Mutating an antibody Fv against a Mesorhizobium methyltransferase family protein

The target is a protein-L-isoaspartate O-methyltransferase family protein from Mesorhizobium.

Target sequence, possibly a single domain: HEAVLEIGTGLGYQTAILAELAGHVWSVEIIEEFASHAEALLQDLGLSNVSIRVGDGSRGWPEHAPFDKILVSVAAGRAPPALLEQLKPGGRLVLPVGPELGQLLTVIDKDSAGQLKTRKIIPVRFSRLETV

Starting Fv, with its heavy chain (HC) and light chain (LC) each numbered sequentially: VH: EVQLQQSGPELVQPGASVKISCKTSGYTFTNNVMHWVKQSHGKSLEWIGGIVIFFDDTSYKQSFKDKATLTVDKSSSTAYMELNSLTSEDSAVYYCATNELAYWGQGTLVTVSA VL: DILLTQSPAILSVSPGERVSFSCRASQSVSKYLHWFQQRINGSPRLLIEYASYLASGIPSRFSGSGSGTDFTLTINSVESEDIADYYCQQDYKTTPTFGSGTKLEIK

Co-folded model of the target and the binder:
């Protein structure tokens, strides 16, 4: 089981799915009310391998980095540098990248030497990443 | 290597239509948006519209909704823009561009003469 | 539509001088502001994306800054090949729009 960082906890539905598949899920949500609802949902479901933080998702969660996988559920103009730094060698970052017209679901793989390979998969439409 | 090759210059009469092609290579055509941009002589660039090729979904600047029609032929990786009911105000260089405007065609000059 | 206002319309500088181009948006575009160079008879060329990121193959004498409504493109030491028109462009929440442009002349 892997360490997974999720950016954009929302109401916790995806977080719960990730918790069934990963060793531990670290999830960041900028809206405190959403984070509280997600925590309550996860407690009701009995999922104890999840940690949620209220904060700016573009900064990741460096105290628990590096991560095997990073999943971003909100769109950014570019991949945040902090998330690329917090990705393990051999790890994968998945995020929507680009402006409102033309967001592309993007996969960024980090190889064993730390080099990044970017693949743009399909157009998508996600809410935008909020930063402070 | 990414290449966008546009069709050649057009000299047309008022009231006619013209269809400009933009043939692409070196990238995955269906995973992108093709943009079209107008540049009148001595003026700035003006976005006409774009097509999200994967979904065949078009968006137009309001002023071009009745002027331009954007289409694609996925089998030939070619995008098209048709301009109808041409007037002298449509005389311009027209560009196709993709990949968040990182790649541009060479431009197609359209001249509408009386 | 978001209006982009570039000033001044013309910049005249000597080789080696530092020059800055201003772009002001009518409403916030966050960091979704990009800069293009267009030489005479050429297609636009992407210089800076997302306010401050240098595009591939662009010399390091170019830089960008800003967020929200006020953006700046800077050429640290102007070279003769930099004679061109410069445009800002936004693609935040609305129809993509371009600024009116600034022409760079070398004395």
């Amino acid at each position: 089981h892997e360490a997974v960082l999720e950016i954009g906890t929302g109401l916790g539905y995806q977080t719960a799915i990730l918790a069934e598949l990963a060793g531990h899920v670290w999830s960041v949500e900028i809206i405190e009310e959403f984070a509280s609802h997600a925590e309550a949902l996860l407690q009701d479901l009995g999922l104890s391998n999840v940690s949620i933080r209220v904060g700016d998702g573009s900064r990741g969660w460096p105290e628990h980095a590096p991560f095997d996988k990073i999943l971003v559920s909100v769109a950014a103009g570019r991949a945040p540098p902090a998330l690329l730094e917090q990705l393990k060698p051999g790890g994968r970052l998945v995020l929507p990248v680009g402006p409102e017209l033309g967001q592309l679901l993007t996969v960024i793989d980090k190889d064993s030497a730390g080099q990044l390979k970017t693949r743009k998969i399909i157009p998508v439409r996600f809410s935008r990443l909020e930063t402070v | 290597e990414v290449q966008l090759q546009q069709s050649g210059p057009e000299l047309v009469q008022p009231g006619a239509s013209v269809k400009i092609s933009c043939k692409t290579s070196g990238y995955t055509f269906t995973n992108n948006v093709m943009h079209w941009v107008k540049q009148s002589h001595g003026k700035s660039l003006e976005w006409i519209g774009g097509i999200v090729i994967f979904f065949d979904d078009t968006s137009y600047k309001q002023s071009f909704k009745d002027k331009a029609t954007l289409t694609v032929d996925k089998s030939s990786s070619t995008a098209y823009m048709e301009l109808n009911s041409l007037t002298s105000e449509d005389s311009a260089v027209y560009y196709c561009a993709t990949n968040e405007l990182a790649y541009w065609g060479q431009g197609t000059l359209v001249t509408v003469s009386a | 539509d978001i209006l982009l206002t570039q000033s001044p319309a013309i910049l005249s500088v000597s080789p080696g001088e530092r020059v800055s181009f201003s772009c002001r948006a009518s409403q916030s575009v966050s960091k979704y502001l990009h800069w293009f160079q267009q030489r005479i008879n050429g297609s636009p060329r992407l210089l800076i994306e997302y306010a401050s990121y240098l595009a591939s193959g662009i010399p390091s004498r170019f830089s960008g800054s800003g967020s929200g409504t006020d953006f700046t493109l800077t050429i640290n030491s102007v070279e003769s090949e930099d004679i061109a028109d410069y445009y800002c462009q936004q693609d935040y929440k609305t129809t993509p729009t371009f600024g009116s442009g600034t022409k760079l002349e070398i004395k």

All structures and outcomes here are predictions from a structural model, plausible but not confirmed by measurement.

1. The first variant carries HC N31->K, and predicted binding is improved over the starting design. In CDR-H1, the asparagine only grazes target L104, K120 and I121. The lysine hydrogen bonds to the backbone of target K120 and rests against I121, which suggests that a longer side chain reaches this strand more effectively. The variant becomes the current lead.

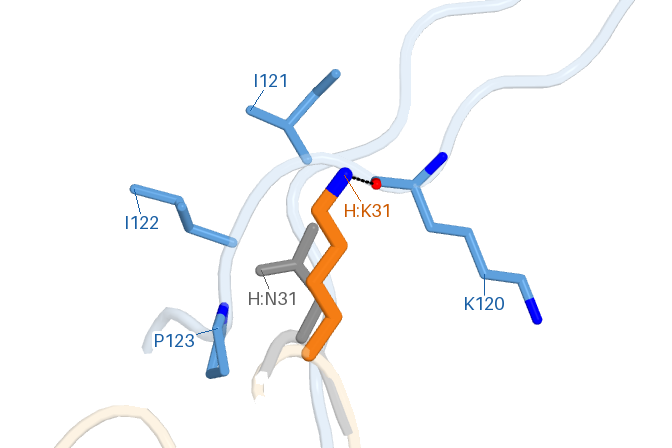
HC N31->K beside target K120, I121, I122 and P123, with the old side chain in gray, the new one in orange and target residues in blue. Only one of the repeated predictions is pictured each time, with dashes for its possible hydrogen bonds; some don't hold up in repeat predictions, and the text doesn't count them.

2. LC Y53->I gives a large predicted loss against the current lead. This CDR-L2 tyrosine lies against target R78, and with isoleucine the Fv cannot be placed on the target with confidence. An aromatic ring offers arginine a broad, flat surface that a short, branched side chain probably cannot replace, although the lost hydroxyl may matter too. The tyrosine stays.

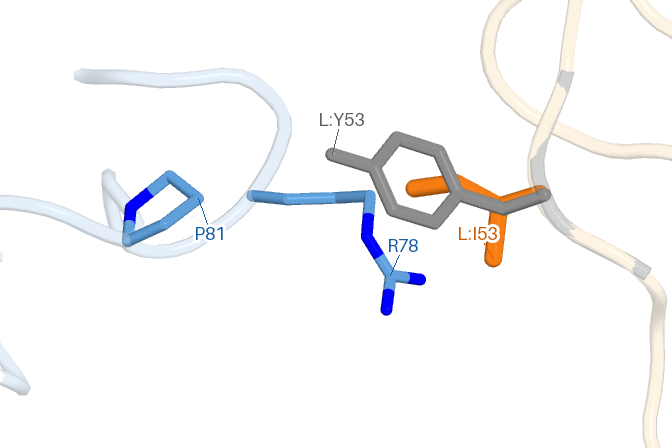
LC Y53->I, overlaid on the earlier design's pose, near target R78 and P81.

3. With HC F54->T/LC Y32->S/LC K93->Y, predicted binding is greatly reduced. In the current lead, HC F54 of CDR-H2 covers target I122 and P123. LC Y32 of CDR-L1 hydrogen bonds to the backbone of target G77 and sits against G77, P99 and R128, while LC K93 of CDR-L3 just brushes target E100. The variant has no reliable bound structure and is dropped. Trading two rings for small polar groups plausibly removes much of the packing, but the loss cannot be assigned to any one mutation.

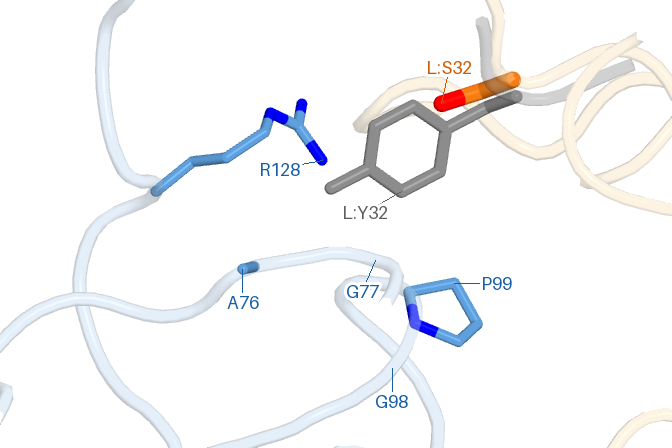
LC Y32->S, overlaid on the earlier design's pose, among target G77, P99 and R128.

4. The combination HC D57->W/LC Y32->Q/LC Y53->D brings a large predicted loss. In the current lead, HC D57 of CDR-H2 forms a salt bridge with target R125, which tryptophan cannot do. The other two mutations remove the rings beside target G77 and R78. Aspartate could in principle pair with R78, but the variant's placement is too uncertain to show any such pairing. Any of the three changes may contribute, and none is kept.

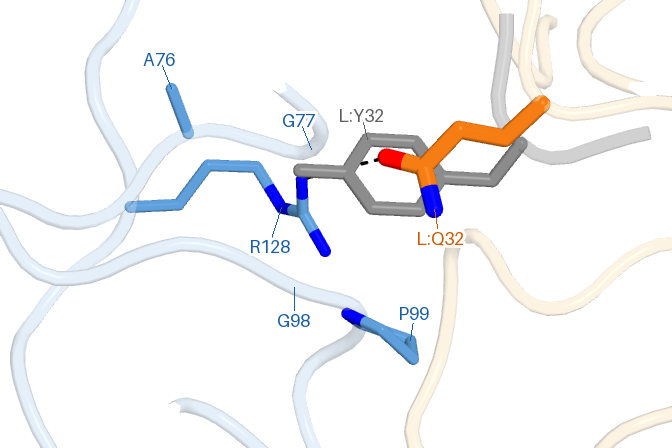
LC Y32->Q with target A76, G77, G98, P99 and R128.

5. For LC Y50->M/LC Y92->L/LC K93->G, predicted binding is reduced. In CDR-L2, methionine keeps the tyrosine's packing against target G77 and R78 but lacks its hydrogen bond to the G77 backbone. In CDR-L3, leucine still meets target R128, and glycine, like the lysine before it, hardly reaches target E100. The missing hydrogen bond, the smaller aromatic surface and a more flexible loop are all possible causes. The current lead stands.

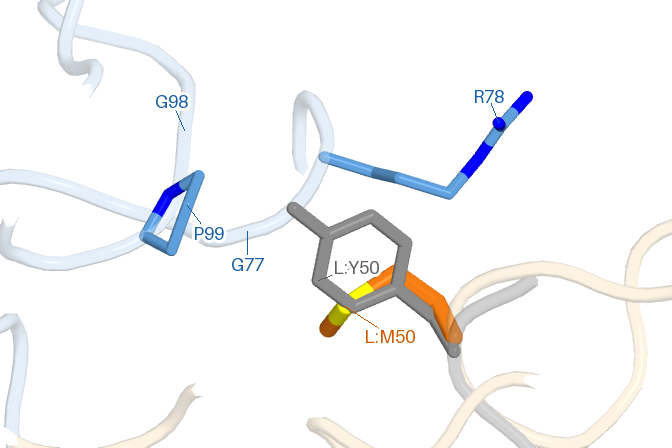
LC Y50->M next to target G77, R78, G98 and P99.

6. LC Y50->F, made alone, produces a large predicted loss. Phenylalanine keeps the ring that lies against target G77 and R78 but has no hydroxyl to offer the G77 backbone, and no dependable complex emerges. A polar group may therefore help here. That cannot be the whole explanation, since the previous variant also lacks the hydrogen bond and suffers less. The mutation is not retained.

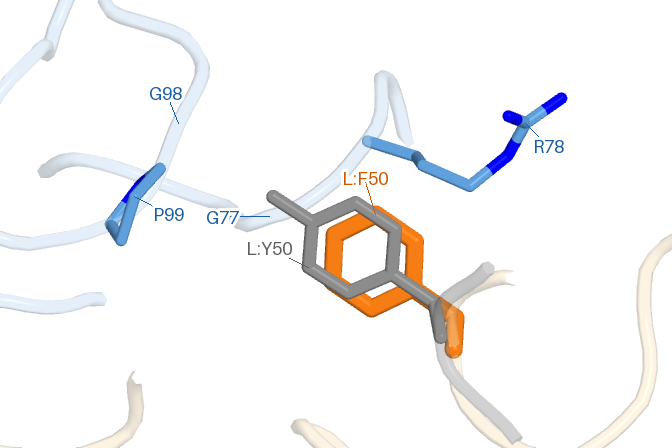
LC Y50->F, superimposed on the earlier design's pose, with target G77, R78, G98 and P99.

7. The variant HC H35->F/LC Y32->M/LC K93->R shows sharply reduced predicted binding. HC H35 of CDR-H1 and LC K93 make only glancing contact, with target L101 and E100 respectively, whereas LC Y32 both packs and hydrogen bonds at target G77. That makes the tyrosine a natural suspect. However, the mutations come together and leave no trustworthy bound model to inspect, so the cause remains open. All three are discarded.

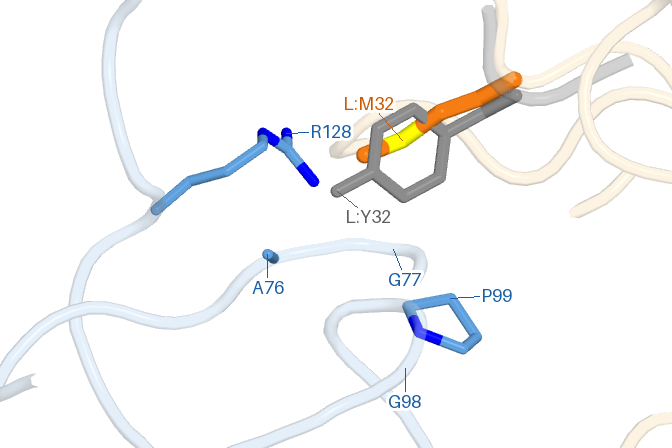
LC Y32->M, superimposed on the earlier design's pose, near target G77, P99 and R128.

8. HC F54->Y/HC S59->G/LC Y53->F leads to a large predicted loss. The changes look mild: the ring on target I122 and P123 gains a hydroxyl, the ring on target R78 loses one, and a CDR-H2 serine at the fringe of target L101 loses its side chain. Yet the Fv no longer has a well-defined position on the target. The old contacts do not explain a loss this large, and the current lead is kept.

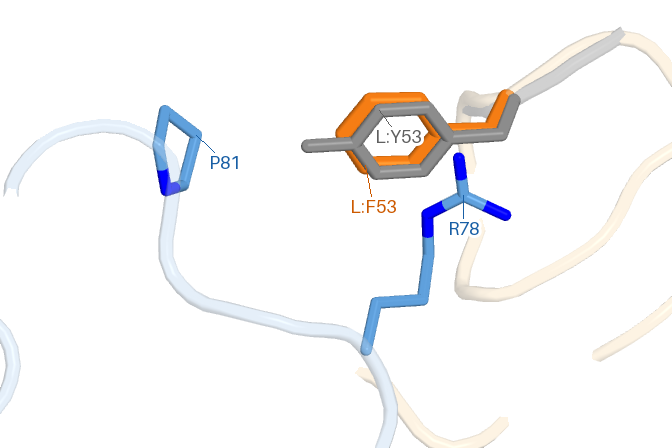
LC Y53->F, placed on the earlier design's pose, beside target R78 and P81.

9. With LC K93->I alone, predicted binding is strongly reduced. The lysine scarcely meets target E100, and the variant yields no reliable complex, so direct contacts give little explanation. One possibility is that a positive charge suits the acidic neighborhood of target E100 and E130. Another is that a beta-branched residue disturbs CDR-L3. The lysine remains.

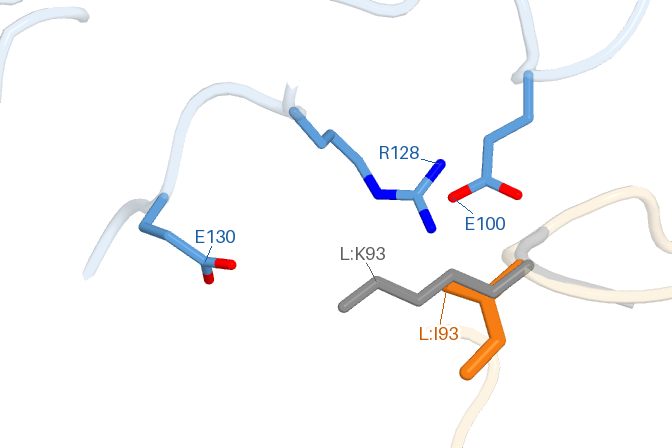
LC K93->I, placed on the earlier design's pose, with target E100, R128 and E130.

10. HC V52->A causes a large predicted loss. This CDR-H2 valine presses against target P123, as do HC F54 and F55, and with alanine the binding arrangement becomes uncertain. Removing two methyl groups probably leaves a gap in the hydrophobic cluster around the proline. Such clusters depend on close fit, so even a small side chain can matter. Valine is retained.

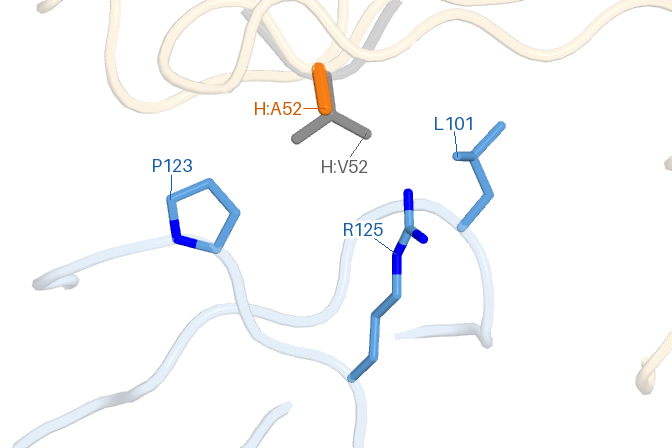
HC V52->A, overlaid on the earlier design's pose, near target L101, P123 and R125.

11. In the LC Y50->W variant, predicted binding is greatly reduced. The tyrosine fits against target G77 and R78, while tryptophan gives no convincing bound structure. Its double ring may be too bulky for a site so close to the target backbone, and it cannot put a hydrogen bond donor where the hydroxyl sits. Together with the phenylalanine result, this suggests that being aromatic is not enough here. The current lead does not change.

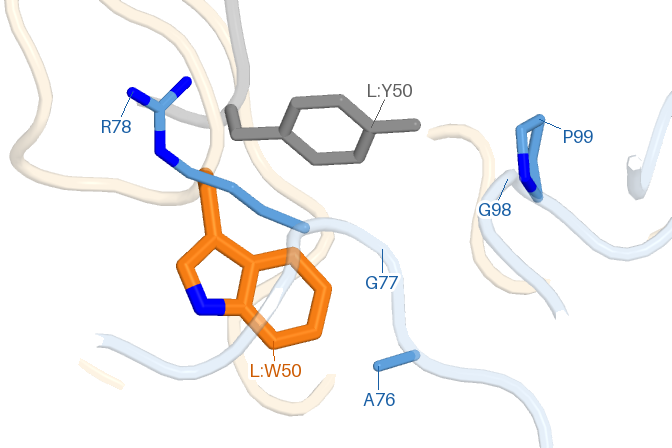
LC Y50->W among target A76, G77, R78, G98 and P99.

12. HC K31->L yields a predicted gain. Leucine gives up the lysine's hydrogen bond to the target K120 backbone and its contact with I121, and instead nestles against target L104 and K120. A likely reading is that nonpolar packing on a leucine and the hydrocarbon stem of a lysine is worth more here than the hydrogen bond. Removing a positive charge near target K120 may also help. Both replacements at HC 31 engage the target more closely than the original asparagine, and this one becomes the current lead.

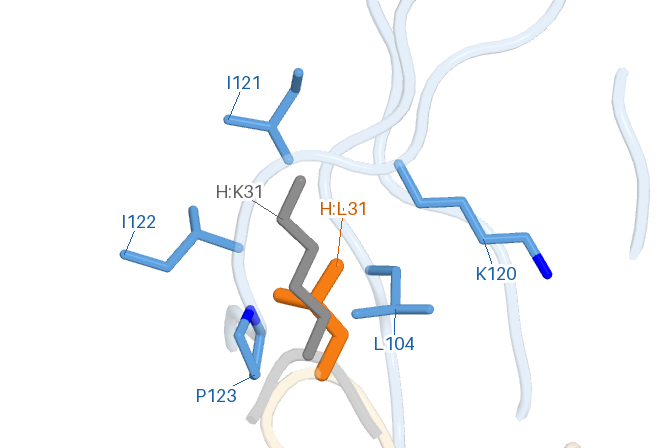
HC K31->L with target L104, K120, I121, I122 and P123.

13. With LC Y32->D, predicted binding is reduced. Aspartate forms a salt bridge with target R128 but forfeits the tyrosine's hydrogen bond to G77 and its packing on G77, P99 and R128. Elsewhere, salt bridges appear between HC D57 and target R125 and between LC K93 and target E130. Meanwhile LC Y92 loses its packing and backbone hydrogen bond with target R128, and LC T94 loses its backbone hydrogen bond to target E100. The new charge pairs apparently do not repay the lost fit, perhaps because charged groups must shed water to pair. The tyrosine is kept.

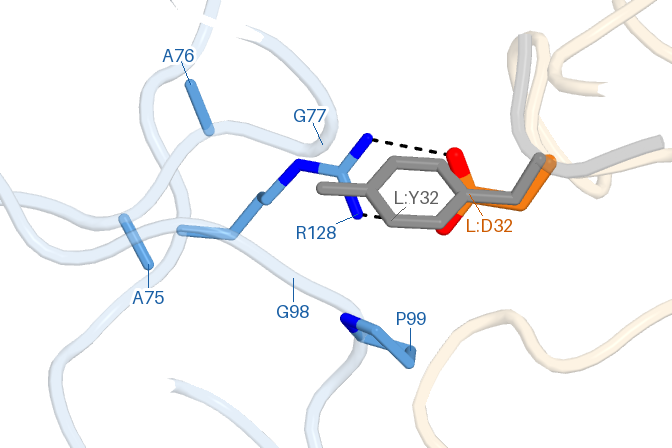
LC Y32->D beside target A75, A76, G77, G98, P99 and R128.

14. For HC F54->Y/LC Y50->H/LC P96->L, predicted binding is improved. HC Y54 covers target I122 and P123 as phenylalanine does. LC H50 likewise preserves the packing on target G77 and R78; in the current lead LC Y50 no longer shows its hydrogen bond to G77, so none is lost. Neither proline nor leucine at LC 96 contacts the target consistently, but nearby LC T94 gains packing on target L101. The leucine may adjust CDR-L3, and the compact, polar histidine may suit its site, though no variant separates these effects. All three mutations pass into the current lead.

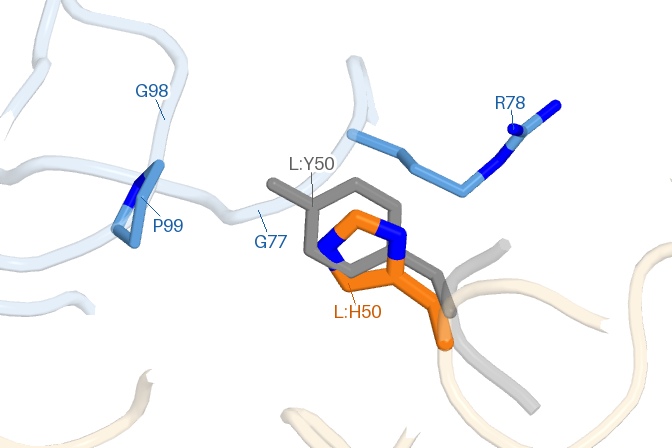
LC Y50->H next to target G77, R78, G98 and P99.

15. HC F55->Y leaves predicted binding essentially unchanged. The CDR-H2 phenylalanine lies against target I122 and P123. Tyrosine keeps the P123 contact and adds a hydrogen bond to that residue's backbone, but no longer packs against I122. The two effects seem to cancel, and the current lead keeps phenylalanine.

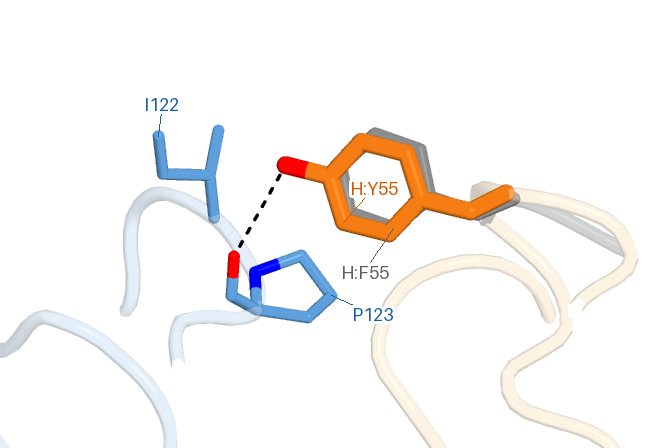
HC F55->Y with target I122 and P123.

The best design overall is variant 14. It differs from the starting Fv by HC N31->L/HC F54->Y/LC Y50->H/LC P96->L, and shows a large predicted gain over it, with a confidently modelled interface.

Final sequence: VH: EVQLQQSGPELVQPGASVKISCKTSGYTFTLNVMHWVKQSHGKSLEWIGGIVIYFDDTSYKQSFKDKATLTVDKSSSTAYMELNSLTSEDSAVYYCATNELAYWGQGTLVTVSA VL: DILLTQSPAILSVSPGERVSFSCRASQSVSKYLHWFQQRINGSPRLLIEHASYLASGIPSRFSGSGSGTDFTLTINSVESEDIADYYCQQDYKTTLTFGSGTKLEIK

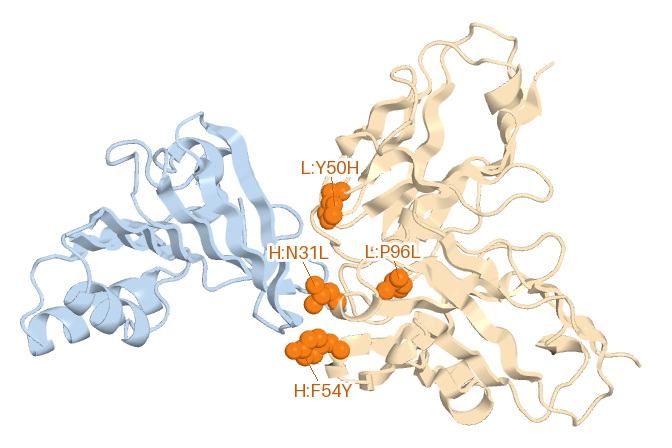
The whole final complex, with the target in pale blue, the binder in pale orange and the side chains that differ from the start as orange spheres.

On the heavy chain, the predictions favor close nonpolar packing against the target's strands. Leucine is the preferred residue of those tried at HC 31, facing target L104 and K120. Target P123 is best served by valine at HC 52 and by rings at HC 54 and 55, which also cover I122 and can be phenylalanine or tyrosine. HC V33 and W47 meet target L101, and HC E100 and LC D91 meet target P99, but these positions are untested.

On the light chain, the predictions favor rings with a polar group around target G77 and R78: tyrosine at LC 32 and 53, and tyrosine or, with its accompanying mutations, histidine at LC 50. LC E49 adds a salt bridge to target R78. In CDR-L3, LC Y92 holds target R128, LC T94 engages target E100, L101 and R125, and lysine is best left at LC 93 despite its slight contact. The changes to avoid are shrinking HC V52, placing phenylalanine or tryptophan at LC 50, placing isoleucine at LC 53 or 93, and replacing LC Y32. In these variants, a new salt bridge or hydrogen bond brings no predicted gain when it comes at the cost of existing packing.